User: The target is the J domain-containing protein from Emiliania huxleyi.

Target sequence (residues unprefixed): MSQSPDLYERLQLAPSASADEVRKSYRRLALKHHPDKGGKPETFKSISEAYAVLSDTERRRMYDATGEAELA

Starting antibody Fv (H: heavy, L: light, each numbered sequentially): VH: EVKLEESGGGLVQPGGSMKLSCAASGFLFSLQWLDWVRQSPEKGLEWVAEIGNFFNGYATNYAESVKGRFTISRDDSRSVVYLQMNNLKPEDTGIYYCTGSFLYYWGQGTTLTVSS VL: DIVLTQSPASLAVSLGQRATISCRASESLSSGSELEINWFQQKAGQPPKFLIYATSELASGVPARFSGSGSGTDFSLIIHPVEEDDTAVYFCQQDDNLPLTFGGGTKLEIK

Co-folded model of the target and the binder:
Amino acid sequence: MSQSPDLYERLQLAPSASADEVRKSYRRLALKHHPDKGGKPETFKSISEAYAVLSDTERRRMYDATGEAELA
Amino acid sequence: EVKLEESGGGLVQPGGSMKLSCAASGFLFSLQWLDWVRQSPEKGLEWVAEIGNFFNGYATNYAESVKGRFTISRDDSRSVVYLQMNNLKPEDTGIYYCTGSFLYYWGQGTTLTVSS
Amino acid sequence: DIVLTQSPASLAVSLGQRATISCRASESLSSGSELEINWFQQKAGQPPKFLIYATSELASGVPARFSGSGSGTDFSLIIHPVEEDDTAVYFCQQDDNLPLTFGGGTKLEIK
Repeated sequence: MSQSPDLYERLQLAPSASADEVRKSYRRLALKHHPDKGGKPETFKSISEAYAVLSDTERRRMYDATGEAELA
Repeated sequence: EVKLEESGGGLVQPGGSMKLSCAASGFLFSLQWLDWVRQSPEKGLEWVAEIGNFFNGYATNYAESVKGRFTISRDDSRSVVYLQMNNLKPEDTGIYYCTGSFLYYWGQGTTLTVSS
Repeated sequence: DIVLTQSPASLAVSLGQRATISCRASESLSSGSELEINWFQQKAGQPPKFLIYATSELASGVPARFSGSGSGTDFSLIIHPVEEDDTAVYFCQQDDNLPLTFGGGTKLEIK
């Protein structure tokens, strides 16, 4: 069971998402929720943390296996 | 108001080196995903490099044509992004733009000319 | 690399009329995900300005007379009604795959 909150859910993705889909979702959400455009800083931080894990092949593999990730 | 100011362009001979700087203000710099994009009459707009934000460990990616020659870096305490360019070639000639927030914000550009 | 081909290279449109600019991608995403296109406006002596993202979403402050559409590999930017201030070069761009790529540009002139 993944640790709450689910990193895929933060990026509005299924766990089967490809690397390209992870990148695409992050860029869209980051642009939409950027604090410089009035977005909530907590939302931007949440999606950025999820992307940092899911875009790194080894960190993603560990998250998929354990449900845990070191977040900032 | 967001402001991006590039500097460091100029004339350089093939094989030479140049370092571009981009001073930024008016946004939360540590949260920015930053890119260099260049423009020339021959090739139009070309993406050059990106560097991720604090949360992403400042991960970098480069266009194939510049890999091994160019290095993007940033200094968040000074709100500056850099592009170190080595072994310059005539095809590197162009206007170099600093961009933020996934190409949402653009500087005015600095011109690099690589010519013998 | 995803090559973006724009047409026409230039067009002249009367004030108040419709301008249509096309962008065609050389391939779709191998993942099967929908390719999305961004649009930029560049006026003489200025850097590009972000106009449309995700094929059809207007950037902040962009007037509603700009619209984007398309799917698969065929995309369009439509300006209607065209105003004097719209004289510029327009670029399509994709950032779904690295490297990020741009179209060659379409110059719009107002007659």

Expert: Every structure and effect on binding here is a model's presumably reasonable guess, not a measurement.

User: What does L:S31Y+L:L98M do? L:S31 grazes S18, and L:L98 rests against R23.

Expert: Predicted affinity is about the same, so the starting design stays the parent. Methionine, similarly hydrophobic, keeps the R23 contact, while tyrosine finds no steady partner.

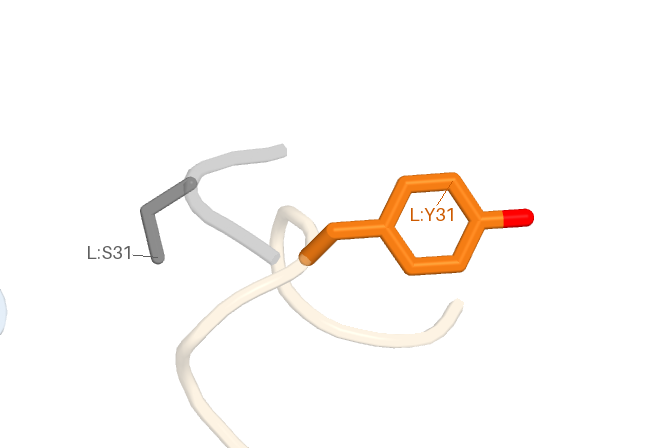
L:S31Y, old binder overlaid on the new pose, with the old side chain gray, the new orange, and no target residue (blue elsewhere) near enough to draw. Each close-up shows one of several predicted models, with close polar atoms joined by dashes; the discussion ignores those that don't recur across predictions.

User: And H:N56Q+H:S101N+L:I37L? H:N56 touches A52, H:S101 hydrogen-bonds to H34, and L:I37 has no steady contact.

Expert: The mutant is a comparable predicted binder and is not kept. H:Q56 reaches Y51, H:N101 touches H34 without the hydrogen bond, and L:D96 gains a salt bridge to K24. These changes may offset each other.

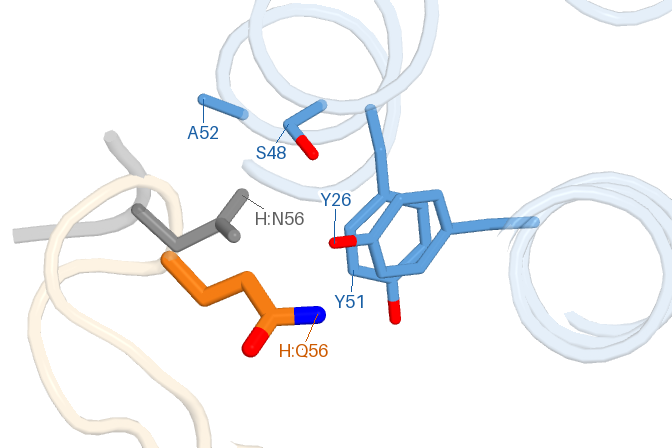
H:N56Q with Y26, S48, Y51 and A52.

User: In CDR-H1, H:L28 lies against P35. What about H:L28K?

Expert: It is predicted to be harmless, but the parent stays. Lysine gives up P35 and only brushes D36, suggesting that the leucine contact matters little here.

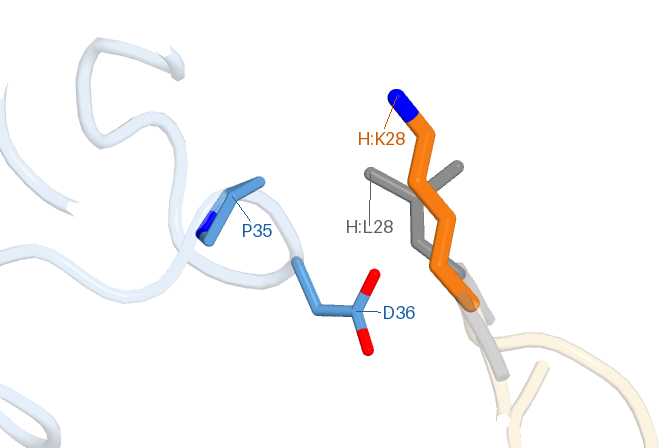
H:L28K with P35 and D36.

User: How about H:L28F+H:E50F+L:E36A? Besides the P35 contact, the old residues supply salt bridges: H:E50 to R23, and L:E36 to K24 and R28.

Expert: This is predicted to diminish binding and is dropped. No reliable pose emerges. Removing acids that face a basic helix may be costly, as may the added bulk, but the causes cannot be separated.

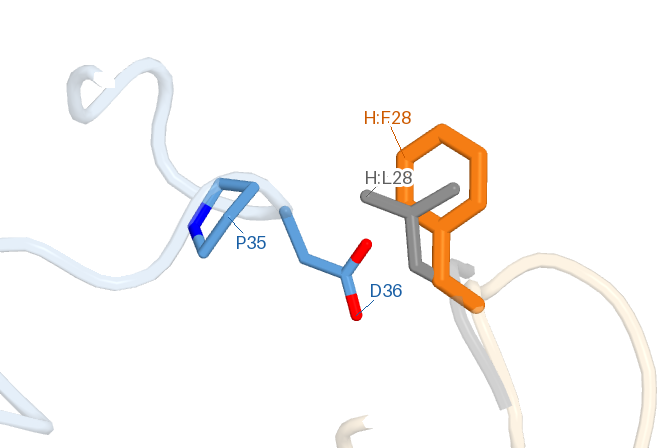
H:L28F with P35 and D36.

User: Next is H:F102V+H:Y104K+L:L100Q. H:F102 nestles against Y26, R27 and A30, H:Y104 meets L31 and K37, and L:L100 skims R23 and R27.

Expert: Predicted affinity is lower, so the parent stands. The pose is too uncertain to read. Plausibly, the CDR-H3 rings cover the target helix in a way that small valine and charged lysine cannot.

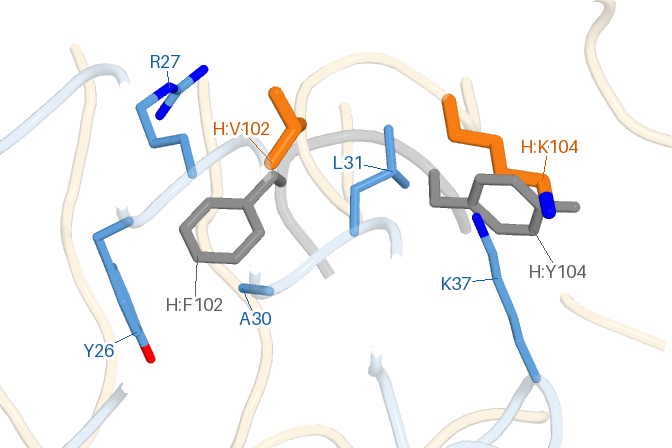
H:F102V+H:Y104K with Y26, R27, A30, L31 and K37.

User: What of H:L31I+L:S33L+L:E36Q? H:L31 contacts F44, L:S33 hydrogen-bonds to E21, and L:E36 pairs with K24 and R28.

Expert: Binding is predicted to change little, and nothing carries forward. H:I31 adds P35, L:L33 leans on E21, and L:Q36 loses the salt bridges. Extra hydrophobic contact may compensate, or those bridges may be dispensable.

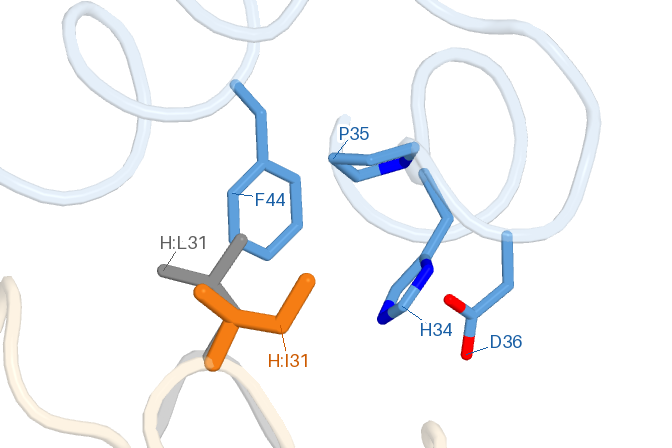
H:L31I with H34, P35, D36 and F44.

User: And H:L31E+H:F55M+H:N56A? H:L31 touches F44, H:F55 spans K45, S48, E49 and A72, and H:N56 meets A52.

Expert: The set is predicted to be harmless, though it is not adopted. H:E31 has no steady partner, H:M55 only grazes S48 and A52, and H:A56 grazes Y51. The contacts do not explain why these losses are tolerated.

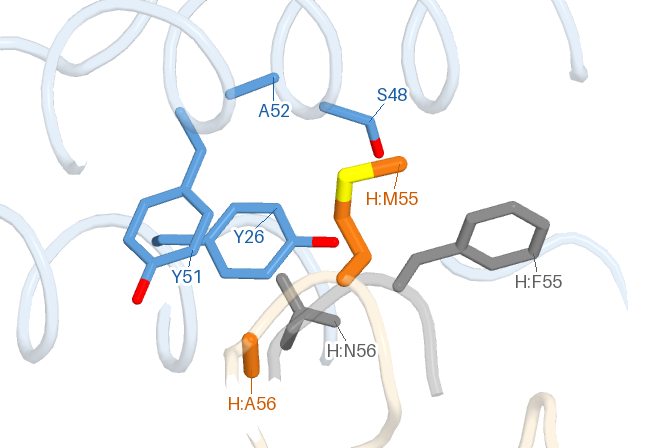
H:F55M+H:N56A, old binder overlaid on the new pose, with Y26, S48, Y51 and A52.

User: What about H:N56L+H:S101L+L:I37L? Again, the old residues touch A52, hydrogen-bond to H34 and lack a steady partner, respectively.

Expert: Predicted affinity holds level, leaving the parent unchanged. H:L56 covers Y51 and A52, while H:L101 reaches L31, H34 and K37. The broader contact brings no net advantage in this combination.

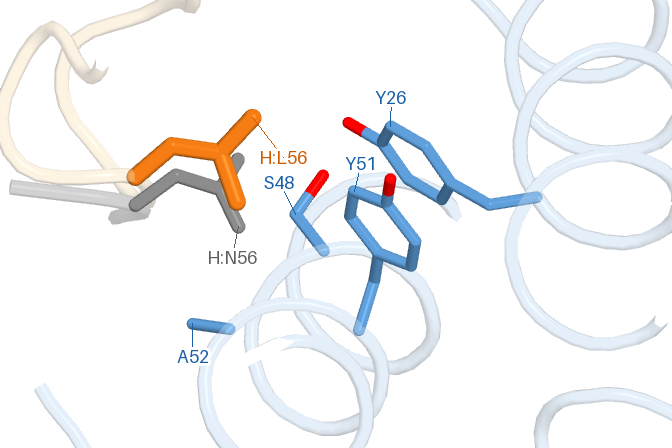
H:N56L with Y26, S48, Y51 and A52.

User: L:E36W replaces the acid that pairs with K24 and R28. How does it fare?

Expert: It is neither a better nor a poorer predicted binder, and is set aside. Tryptophan lies along both basic side chains, perhaps making up for the lost charge pairing.

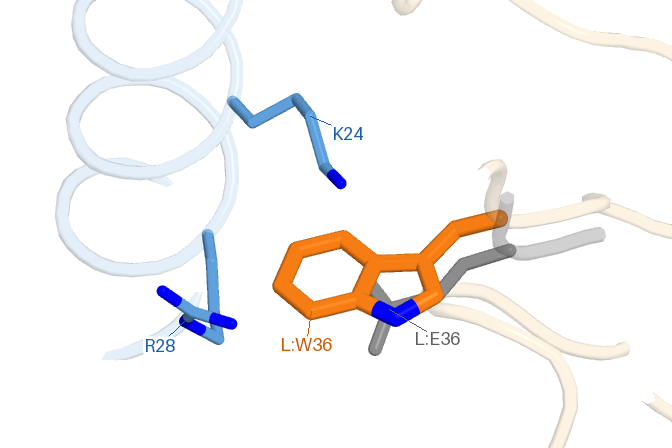
L:E36W with K24 and R28.

User: And L:E34I+L:E36D? L:E34 makes a backbone hydrogen bond to K24, which L:E36 bridges along with R28.

Expert: This pair is predicted to boost binding and becomes the parent. L:I34 keeps the backbone bond, which needs no particular side chain. The shorter L:D36 bridges only K24, and L:D95 gains a backbone hydrogen bond to R23. CDR-L1 may fit better, though neither substitution is isolated.

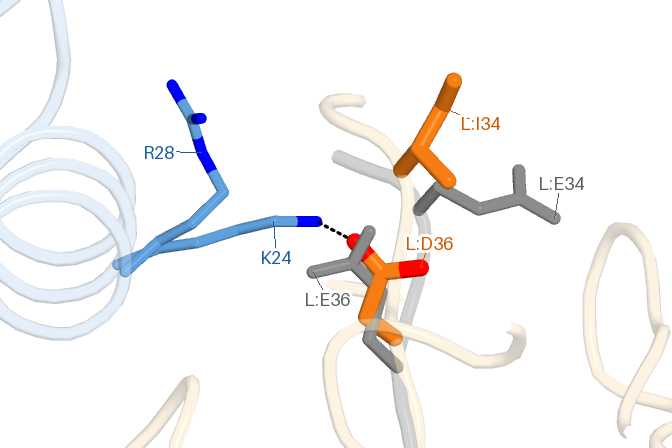
L:E34I+L:E36D with K24 and R28.

User: What does H:L31F+H:S101Q+H:F102G do? In this parent, H:L31 touches P35 and F44, H:S101 brushes L31 and H34, and H:F102 covers Y26, R27 and A30.

Expert: The mutant is a poorer predicted binder and is discarded. H:F31 adds H34, and H:Q101 sits closer to L31 and H34, but H:G102 retains only a faint touch on R27. Losing that ring is the likeliest cause, consistent with the mutant containing H:F102V.

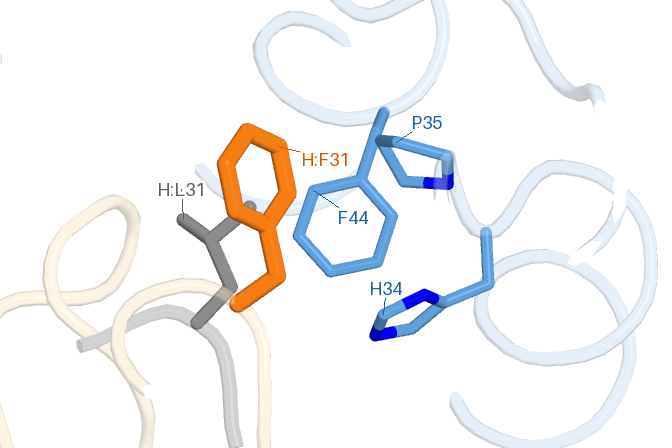
H:L31F with H34, P35 and F44.

User: How about L:L35R+L:L100R? L:L35 skims K24, and L:L100 skims R23 and R27.

Expert: These substitutions are predicted to be harmful, so the parent stays. L:R35 finds no steady partner, L:R100 sits near the equally positive R27, and the salt bridge from L:D36 to K24 disappears. Charge repulsion probably contributes.

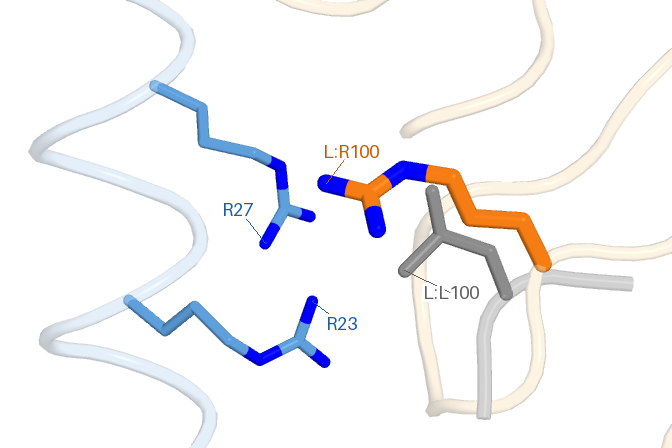
L:L100R with R23 and R27.

User: What about H:S101L alone, where serine only brushes L31 and H34?

Expert: Predicted affinity is higher, and this becomes the parent. Leucine settles against L31, H34 and K37, and H:L31 gains a backbone hydrogen bond to H34 as H:Q32 loses its own bond there. The larger hydrophobic side chain probably fills space that serine leaves open. The earlier mutant containing it shows no gain, so context seems to matter.

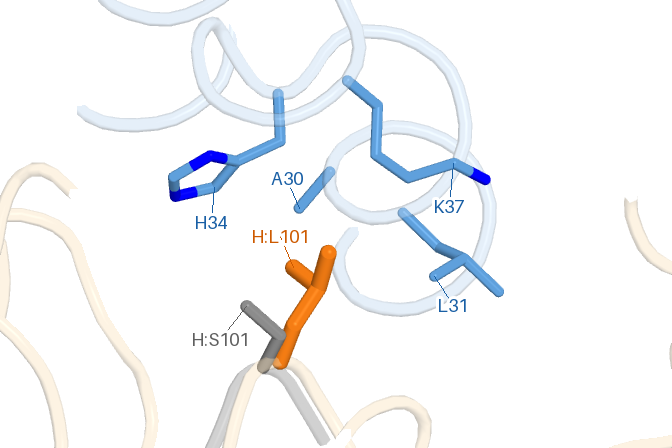
H:S101L with A30, L31, H34 and K37.

User: Next is H:Q32L+H:W33F+L:L98K. H:Q32 now hydrogen-bonds to D36, H:W33 contacts Y26 and Y51, and L:L98 rests against R23.

Expert: The result is a better predicted binder and the new parent. H:L32 has no steady partner, H:F33 keeps only Y26, and L:K98 sits near the positive R23, none of which explains the gain. However, the pose shifts: CDR-H1 leaves D36, H:L31 reaches P41, and H:L101 adds A30. That repositioning may be the benefit.

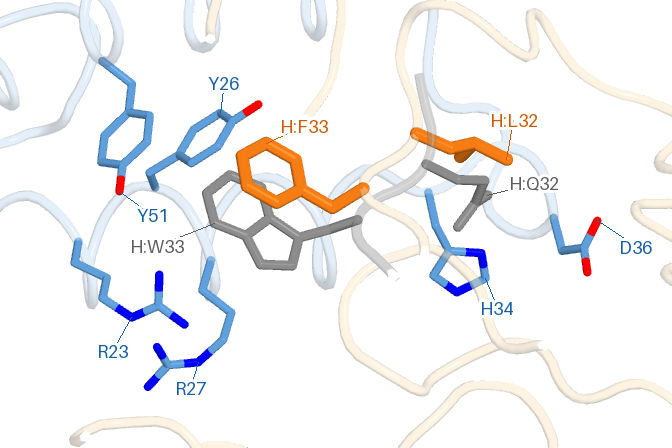
H:Q32L+H:W33F with R23, Y26, R27, H34, D36 and Y51.

User: And H:L34M+H:F55L+L:N97S? Only H:F55 has steady contacts, with K45, S48, E49 and A72.

Expert: Together they are predicted to be helpful and carry forward. H:L55 keeps all but K45, which H:L31 picks up, while H:M34 and L:S97 stay off the target. L:D96 gains a backbone hydrogen bond to R23, but H:E50 loses its bridge to R23, and H:N53 its bond to Y26. This mixed exchange offers no clear explanation.

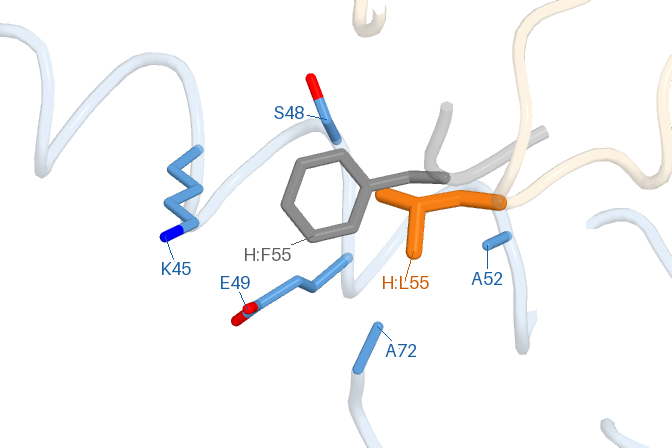
H:F55L with K45, S48, E49, A52 and A72.

User: What of H:G52L+L:G32S+L:D96E? Neither glycine has a steady contact, while L:D96 bridges K24 and R27 and makes that backbone bond to R23.

Expert: This is predicted to boost binding and is adopted. L:S32 adds a hydrogen bond to K24. L:E96 keeps R23 and K24 but loses R27 and approaches the negative D20, and L:D36 loses its K24 bridge. H:L52 has no steady target contact, yet nearby H:L55 gains a backbone hydrogen bond to R59, and H:N56 reaches Y51. Both loops may be better seated, though the credit cannot be divided.

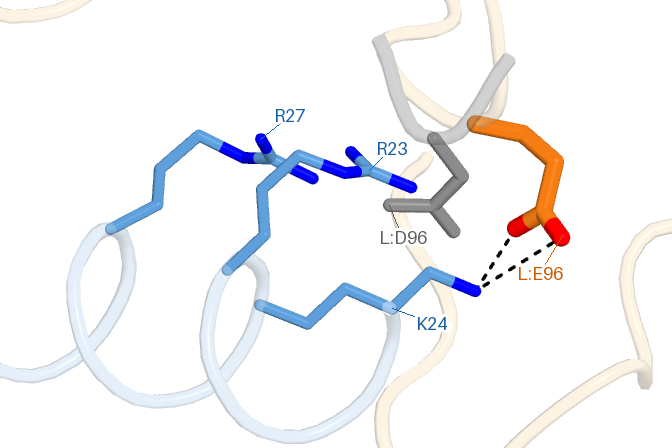
L:D96E with R23, K24 and R27.

User: Which design is best overall?

Expert: That last mutant, a far better predicted binder than the start, with a confidently modelled interface.

Final sequence: VH: EVKLEESGGGLVQPGGSMKLSCAASGFLFSLLFMDWVRQSPEKGLEWVAEILNFLNGYATNYAESVKGRFTISRDDSRSVVYLQMNNLKPEDTGIYYCTGLFLYYWGQGTTLTVSS VL: DIVLTQSPASLAVSLGQRATISCRASESLSSSSILDINWFQQKAGQPPKFLIYATSELASGVPARFSGSGSGTDFSLIIHPVEEDDTAVYFCQQDESKPLTFGGGTKLEIK

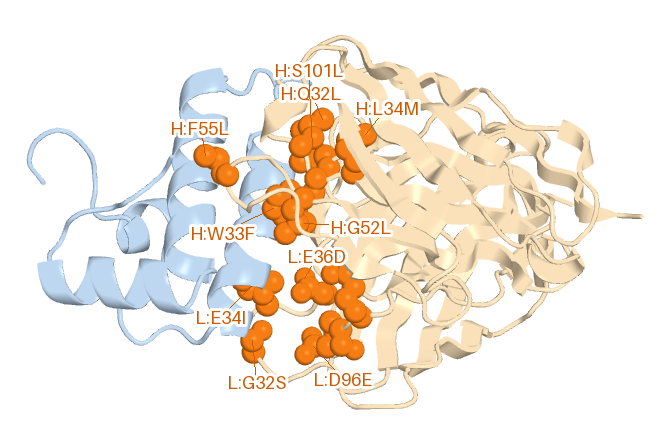
The final complex, with the target pale blue, the binder pale orange, and side chains differing from the start as orange spheres.

User: What does this target want from a binder?

Expert: The predictions favor hydrophobic cover from the heavy chain. Leucine at H:101, against A30, L31, H34 and F44, is the only substitution with an isolated predicted benefit. Rings at H:F102 and H:Y104 cover Y26, R27 and L31. H:F27, H:L28, H:L31 and H:L32 gather around F44, H:F33 meets Y26 and Y51, and leucine suffices at H:55, beside S48, E49 and A52.

From the light chain, they favor acids and hydrogen-bonding groups along the basic helix: L:D36 and L:D95 at R27, L:E57 at R28, and L:E96, L:S31 and L:S32 at K24. Individual salt bridges appear replaceable.

Judging from combined substitutions, avoid shrinking H:F102, replacing H:E50 and L:E36 together with nonpolar residues, or putting arginines at L:35 and L:100. Positive charge is not always penalized, since the best design carries L:K98.